# Redesigning a nanobody against ribosome recycling factor

Our target comes from bacterial ribosome recycling factor: MSDIINETKSRMQKSIESLSRELANISAGRANSNLLNGVTVDYYGAPTPVQQLASINVPEARLLVISPYDKTSVADIEKAIIAANLGVNPTSDGEVIRIAVLP

Our starting nanobody is: QVQLVESGGGLVQPGGSLRLSCAASRSLSDFFFVGWYRQAPGKERESVASHATGQPPYYADSVKGRFTISRDNAKNTVYLQMNSLKPEDTAVYYCTTPDPERGEMSWGQGTQVTVSS

Folding the sequences together gives this model.
Amino acid sequence: MSDIINETKSRMQKSIESLSRELANISAGRANSNLLNGVTVDYYGAPTPVQQLASINVPEARLLVISPYDKTSVADIEKAIIAANLGVNPTSDGEVIRIAVLP
Amino acid sequence: QVQLVESGGGLVQPGGSLRLSCAASRSLSDFFFVGWYRQAPGKERESVASHATGQPPYYADSVKGRFTISRDNAKNTVYLQMNSLKPEDTAVYYCTTPDPERGEMSWGQGTQVTVSS
């Protein structure tokens, strides 16, 4: 009985720690490519990680610039970021996508 | 209308290595993006590695440091070198590239990789 309770508590604590690390990155207001982890784009019908389709740069502490390798995918990448509901507001000029990470 | 043919799969023990090949029916210099995906039984197809022209290769976190994608444009072939193989790498491996005329990926038939002791 106590071994099961301790094991469950440990697994719950690990899950909380993982979530806390993710939230700390967002809460710190720092832009980095990890913000887009798990975001996939429908690329020619295949779910494709956004990191696979674009270079991701952080020219300033609160700005993420996504530069798609295939410019025809700009709109789809922007759509995927919006659909991921990350609390960010991407903007696009048709060639690059910019994400301002708000404090 | 590109055709892709994978080869090099097989049965290997954990810790072993395999090199997969993907022969293309057209010059690889025509393809902006080439990739390797895999699908284990009962699972969704997932990206493993890819290369876009002029860019560094991409690798899934589960294979970083163990797998290497490369191209040989003279042989029209994409390679996936797989080292330190694990049972969880067991899957059918597919190479792929976009087909702009059809608006979808062109896929090969796949090559089976089985990692078992």

The site includes target residues Y43 and Y44, the stretch from A46 to P49, the helical Q51, Q52 and L53, and a loop carrying Y69 and D70. The nanobody meets it with all three CDR loops and part of its framework.

Both the structures and the binding effects are computed, and none is measured. Numbering is sequential along each chain, with no antibody scheme. From here on, residues are the binder's unless marked as the target's, and each variant is built on the incumbent, the best design so far.

## F33Q+S50D+P100Y

F33 in CDR1 rests against target Y43, Q52 and L53, S50 in CDR2 hydrogen-bonds to target Q52, and P100 in CDR3 grazes target Y44. In this variant, predicted recognition is poorer. The complex is too uncertain to read, but losing a ring or crowding a charge into the interface could be responsible.

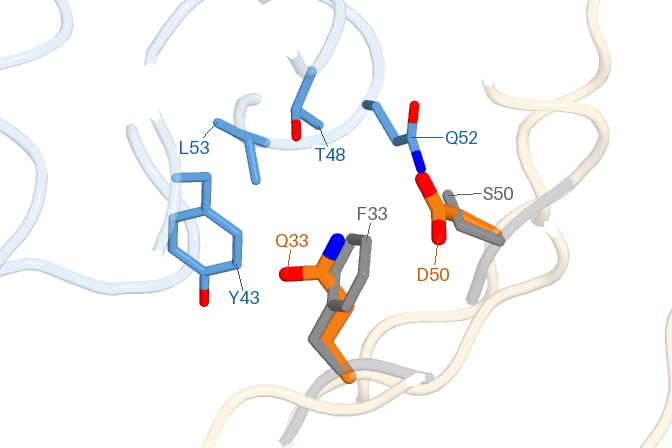
F33Q+S50D overlaid on the earlier pose, with old side chains gray, new ones orange, and target Y43, T48, Q52 and L53 blue. Dashes in these pictures mark polar contacts in a single prediction; some don't hold up in repeat predictions, and the text doesn't count them.

## A52F+Q55Y+Y58N+E104R

In CDR2, A52 and Q55 meet target Y69, while Y58 covers target P49, Q51 and Q52. E104 in CDR3 brushes target Y44. One would expect this variant to bind more weakly than the incumbent. No reliable arrangement emerges, and the missing ring at 58 is one suspect among four.

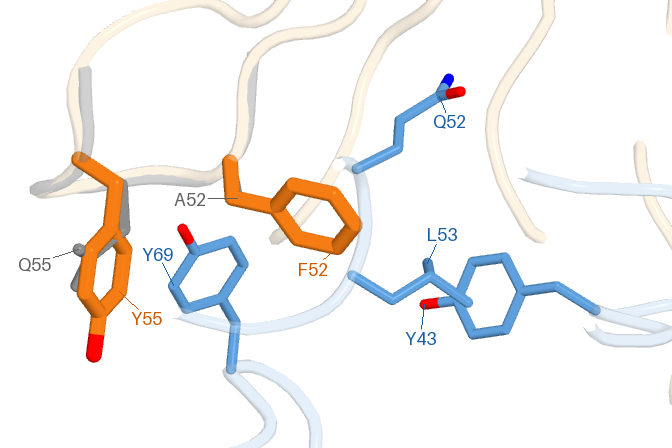
A52F+Q55Y on the earlier pose, with target Y43, Q52, L53 and Y69.

## D99I

D99 in CDR3 only just reaches target Y44. Bearing isoleucine, the binder has about the same predicted strength. The contact stays marginal, which may be why removing the charge matters little. We keep the starting design.

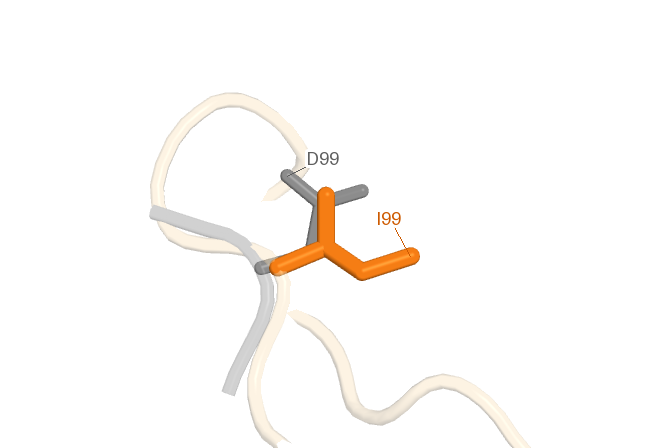
D99I, with no target residue near enough to draw.

## F32Y+G103P

F32 in CDR1 lies against target Y69 and D70, and G103 in CDR3 skims target Y44. If these substitutions are made, binding is predicted to worsen. The binder's placement becomes uncertain. Perhaps the added hydroxyl fits badly, or proline restricts the loop.

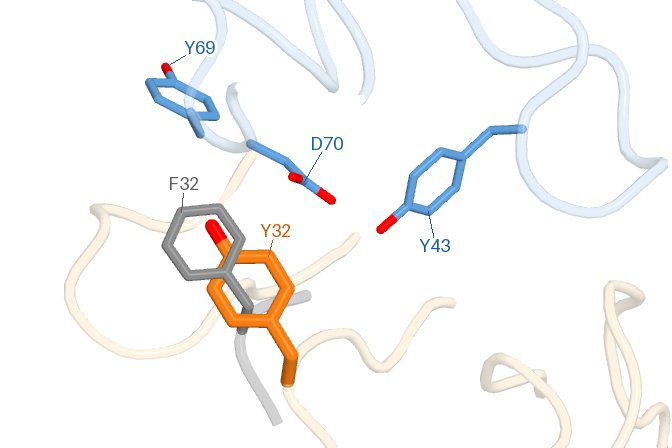
F32Y beside target Y43, Y69 and D70.

## S50G+M105A

S50 makes its hydrogen bond to target Q52. M105 in CDR3 contacts target Y43, Y44 and A46, and shares a backbone hydrogen bond with target Y44. In this variant, modelled recognition is better, so it becomes the incumbent.

G50 now hardly reaches target Q52, A105 keeps only its packing against target Y44, and both hydrogen bonds are gone. The contacts do not explain the gain, and we cannot credit either substitution alone.

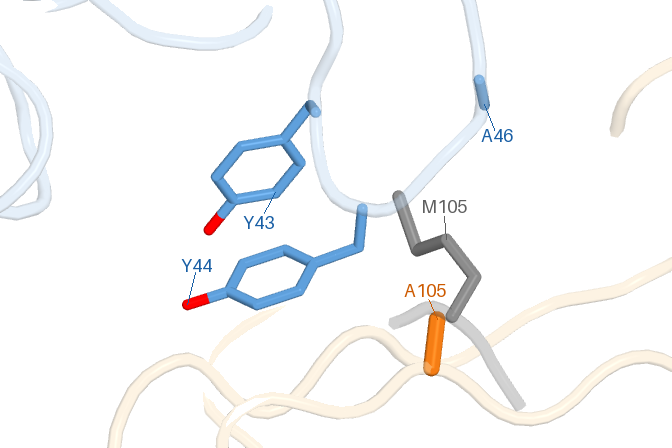
M105A beside target Y43, Y44 and A46.

## F33Y+G50S+G103T

F33 now leans on target Q52, which G50 grazes, and G103 sits at the edge of target Y44. We would expect this variant to bind more weakly than the incumbent. Without a dependable structure, crowding from three larger side chains is only a guess.

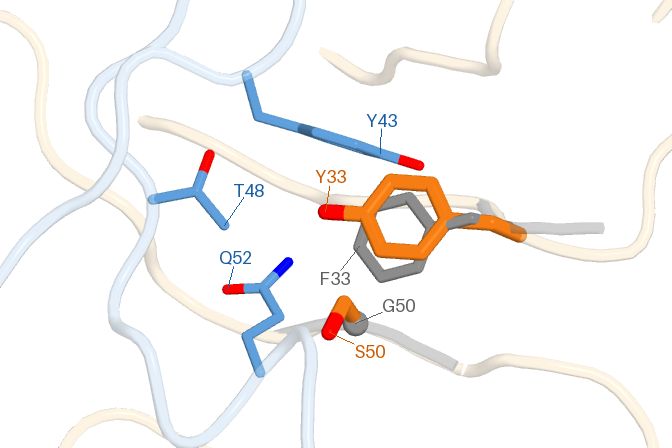
F33Y+G50S on the earlier pose, with target Y43, T48 and Q52.

## F33I+G50R+Y58E

All three original residues border target Q52, and Y58 also meets target P49 and Q51. Bearing these substitutions, the binder is predicted to bind far less strongly. It cannot be placed reliably, plausibly because a snug patch loses two rings and gains two charges that are costly to bury.

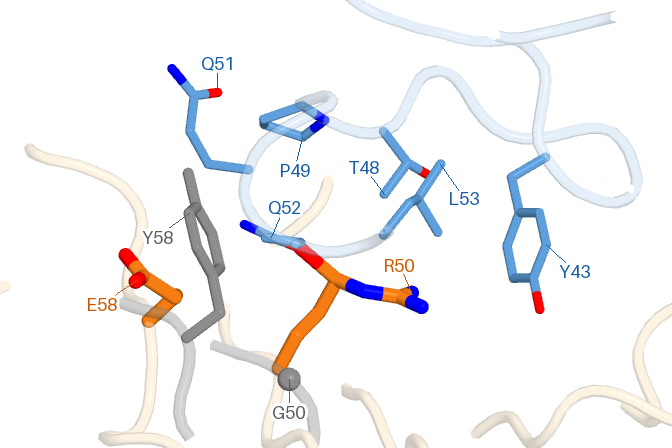
G50R+Y58E with target Y43, T48, P49, Q51, Q52 and L53.

## Y58N

Here only Y58 changes, where it lies across target P49, Q51 and Q52. If it becomes asparagine, the binder is expected to bind worse. The new contacts are uncertain, but this substitution is enough to do harm. A small amide probably cannot replace the broad face that a ring offers to proline and glutamine.

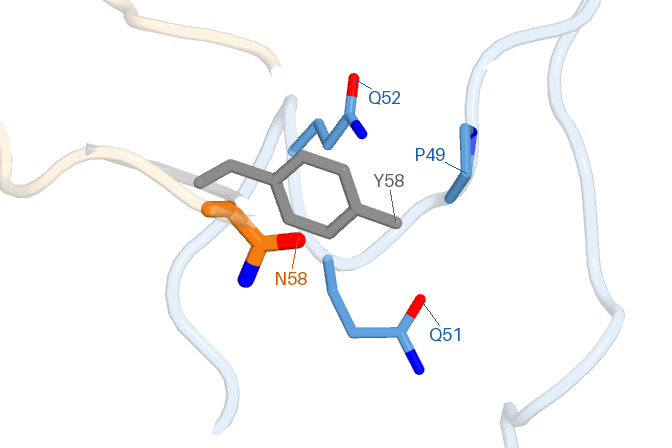
Y58N with target P49, Q51 and Q52.

## F32L+P98L

F32 contacts target Y69, and P98 in CDR3 nestles against target Y43 and Y44. In the double leucine variant, computed recognition is far poorer, with no trustworthy pose. Both positions remain hydrophobic, which suggests that side-chain shape or loop geometry matters.

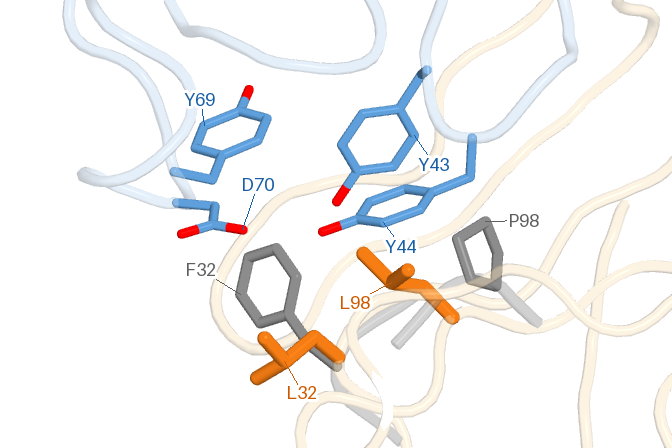
F32L+P98L on the earlier pose, with target Y43, Y44, Y69 and D70.

## Y58F+P98V+G103R

Y58 covers target P49, Q51 and Q52, P98 meets target Y43 and Y44, and G103 brushes the latter. One would expect this variant to bind more tightly, and we carry all three substitutions forward.

F58 and V98 keep the same partners, while R103 makes fuller contact with target Y44. That added surface may help, although the effects cannot be separated. The hydroxyl at 58 appears dispensable.

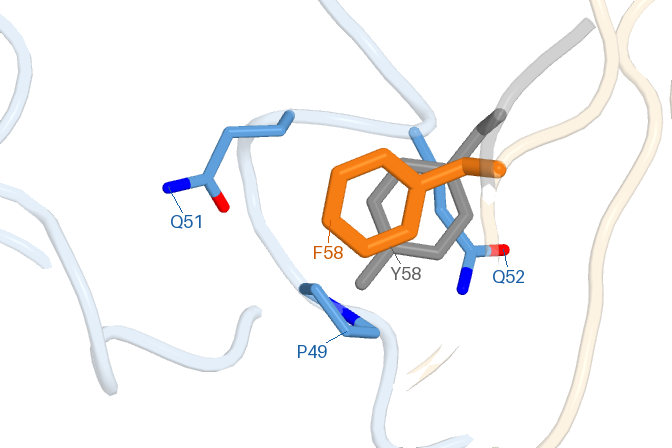
Y58F with target P49, Q51 and Q52.

## F32S+F58S+R103L

F32 sits against target Y69 and D70, F58 against target P49, Q51 and Q52, and R103 against target Y44. With these substitutions, modelled binding is much weaker. No clear complex forms in the prediction, likely in part because serines cannot fill the space left by two rings.

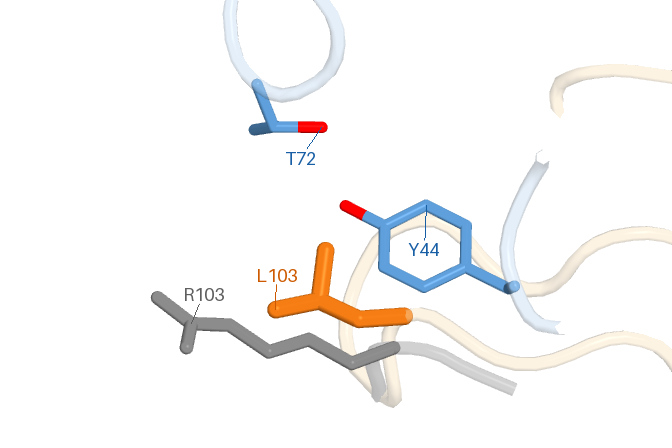
R103L on the earlier pose, with target Y44 and T72.

## R102N

R102 in CDR3 has no lasting contact with the target. If it becomes asparagine, the binder is predicted to bind better, giving us a new incumbent. N102 has no steady partner either, so direct contacts offer no explanation. An effect on loop shape or charge is possible.

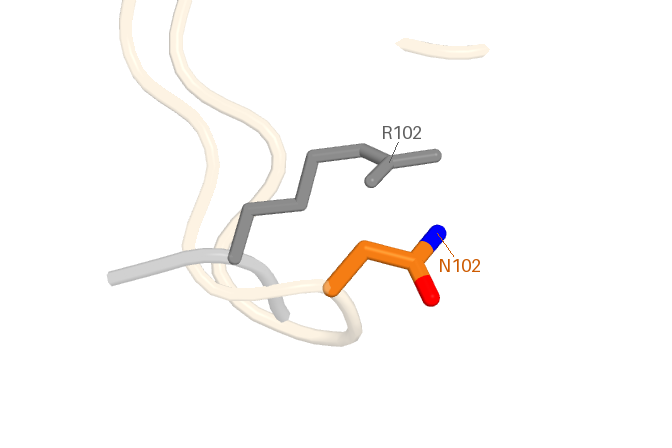
R102N, with no target residue near enough to draw.

## Q55K+P100K

Q55 rests on target Y69, and P100 now meets target D70. In this variant, predicted recognition is far poorer. A lysine near an aspartate might suggest a salt bridge, but there is no reliable structure to show one, or to explain the loss.

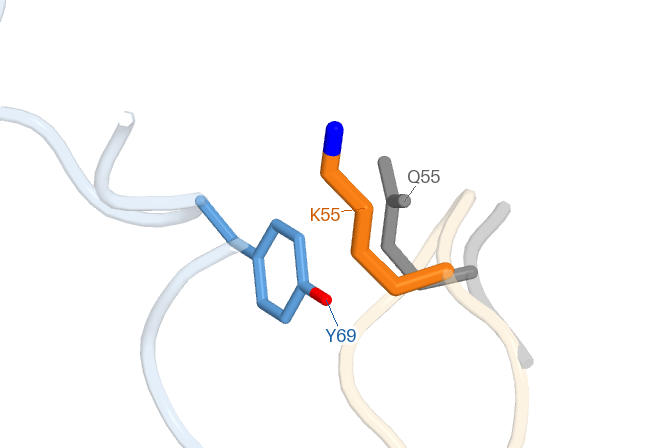
Q55K on the earlier pose, with target Y69.

## F31M+G50S+A52P+P100K

F31 in CDR1 has no steady partner, G50 grazes target Q52, A52 meets target Y69, and P100 meets target D70. We would expect this variant to bind more tightly, and it takes over as the incumbent.

The binder shifts. S50 settles against target Q52, P52 only brushes target Y69, and neither M31 nor K100 holds a target contact. Framework R45 gains target A46, and V98 gains target Y69 and D70. Meanwhile, F33 leaves target Y43, S47 leaves target P49, and Q55 leaves target Y69.

The benefit may come from this overall rearrangement. Notice that G50S and P100K each appeared in a losing variant, so a poor combination need not rule out its members.

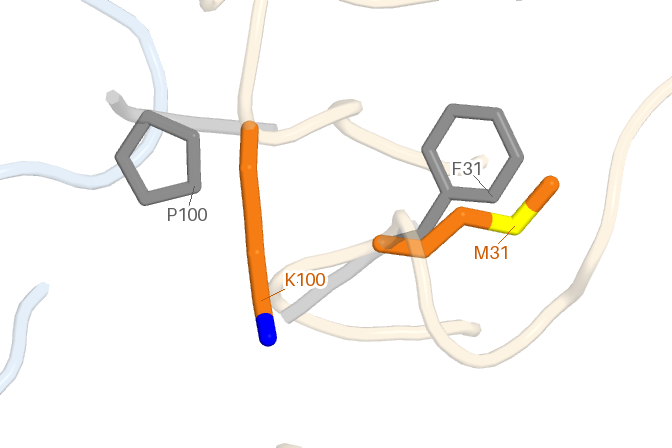
F31M+P100K with the old binder laid onto the new pose and no target residue near enough to draw.

## F32M+A105Y

F32 contacts target Y69, and A105 contacts target Y44. Bearing this pair, the binder is computed to bind far less strongly.

M32 still meets target Y69, while Y105 reaches target Y43 and A46 and hydrogen-bonds to target T48. The pose moves, however. Framework Y37 trades its contact with target A46 for hydrogen bonds to target Q52 and the backbone of target P47, and E44 loses target P47. The bulky tyrosine may displace the binder, or the ring at 32 may be missed. New hydrogen bonds do not guarantee a better prediction.

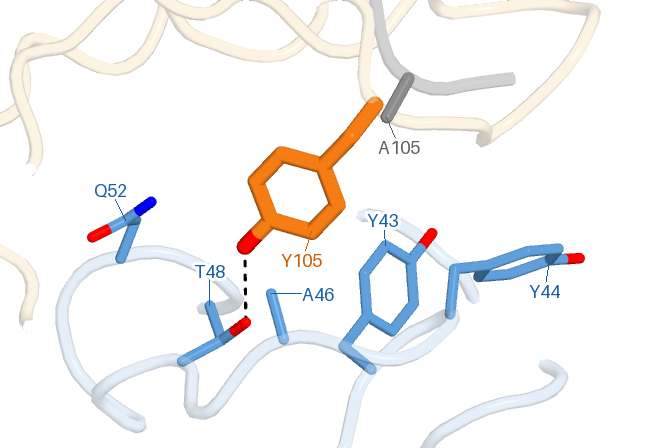
A105Y with the old binder laid onto the new pose, beside target Y43, Y44, A46, T48 and Q52.

## F58N+N102R

In the incumbent, F58 covers target Q51 and Q52, and the backbone of N102 hydrogen-bonds to target K71. If both change, binding is expected to worsen. N58 only skims target Q52, and R102 only skims target K71. A new hydrogen bond from the A105 backbone to target D70 apparently fails to compensate, in keeping with the single substitutions at 58 and 102.

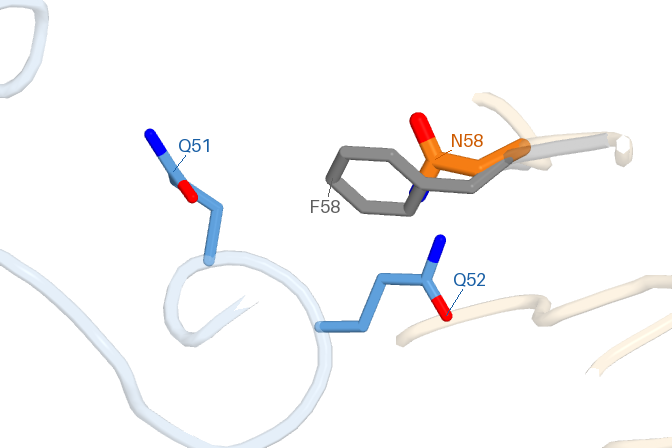
F58N with target Q51 and Q52.

## F33V+S50L+R103L+E104N

F33 meets target Y69, and S50 meets target Q52. R103 hydrogen-bonds to the target backbone at P68, Y69 and K71 and forms a salt bridge with target E95, while E104 forms one with target K71. In this variant, modelled recognition is far poorer. The pose is unresolved, but neutral replacements cannot keep those salt bridges, and the size changes at 33 and 50 may add to the cost.

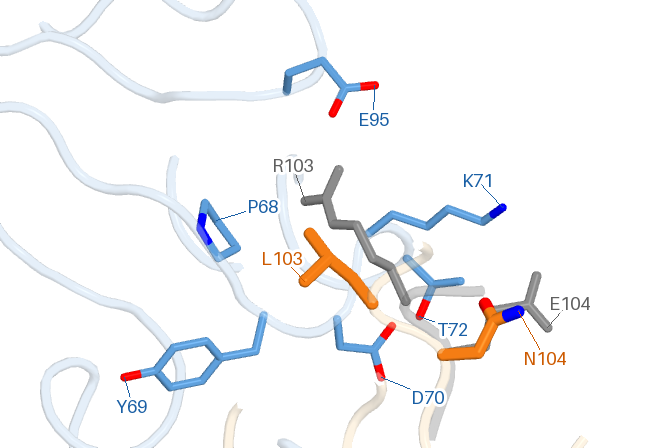
R103L+E104N on the earlier pose, with target P68, Y69, D70, K71, T72 and E95.

## The design and its interface

The best design overall carries F31M+A52P+Y58F+P98V+P100K+R102N+G103R+M105A, with serine restored at 50. It is predicted to bind far better than the starting nanobody, through a confidently modelled interface.

Its sequence is: QVQLVESGGGLVQPGGSLRLSCAASRSLSDMFFVGWYRQAPGKERESVASHPTGQPPFYADSVKGRFTISRDNAKNTVYLQMNSLKPEDTAVYYCTTVDKENREASWGQGTQVTVSS

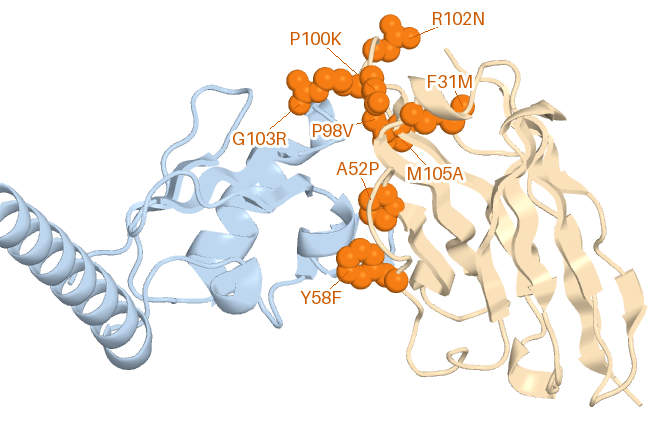
The whole final complex, with the target pale blue, the binder pale orange, and side chains that differ from the start as orange spheres.

So what does this target want? The predictions favor an aromatic ring at 58 over target Q51 and Q52, and phenylalanine suffices. They also favor keeping F32 and F33 against target Y69, although those were only ever changed in combinations.

In CDR3, the favored arrangement puts valine at 98 against target Y69 and D70, asparagine at 102 beside target K71, and a small alanine at 105 against target Y44. Complementary charges complete it, with R103 reaching target E95 and the nearby loop backbone, and E104 pairing with target K71. The framework supplies further contacts that no variant tests: Y37 and W107 gather around target Y43, E44 and R45 meet target P47 and A46 respectively, and S47 hydrogen-bonds to target Q52.

The predictions argue against small polar residues at 58. More tentatively, since the evidence comes from combined substitutions, they favor glycine or serine at 50 over anything bulky or charged, and disfavor a large ring at 105 or the loss of the charges at 103 and 104.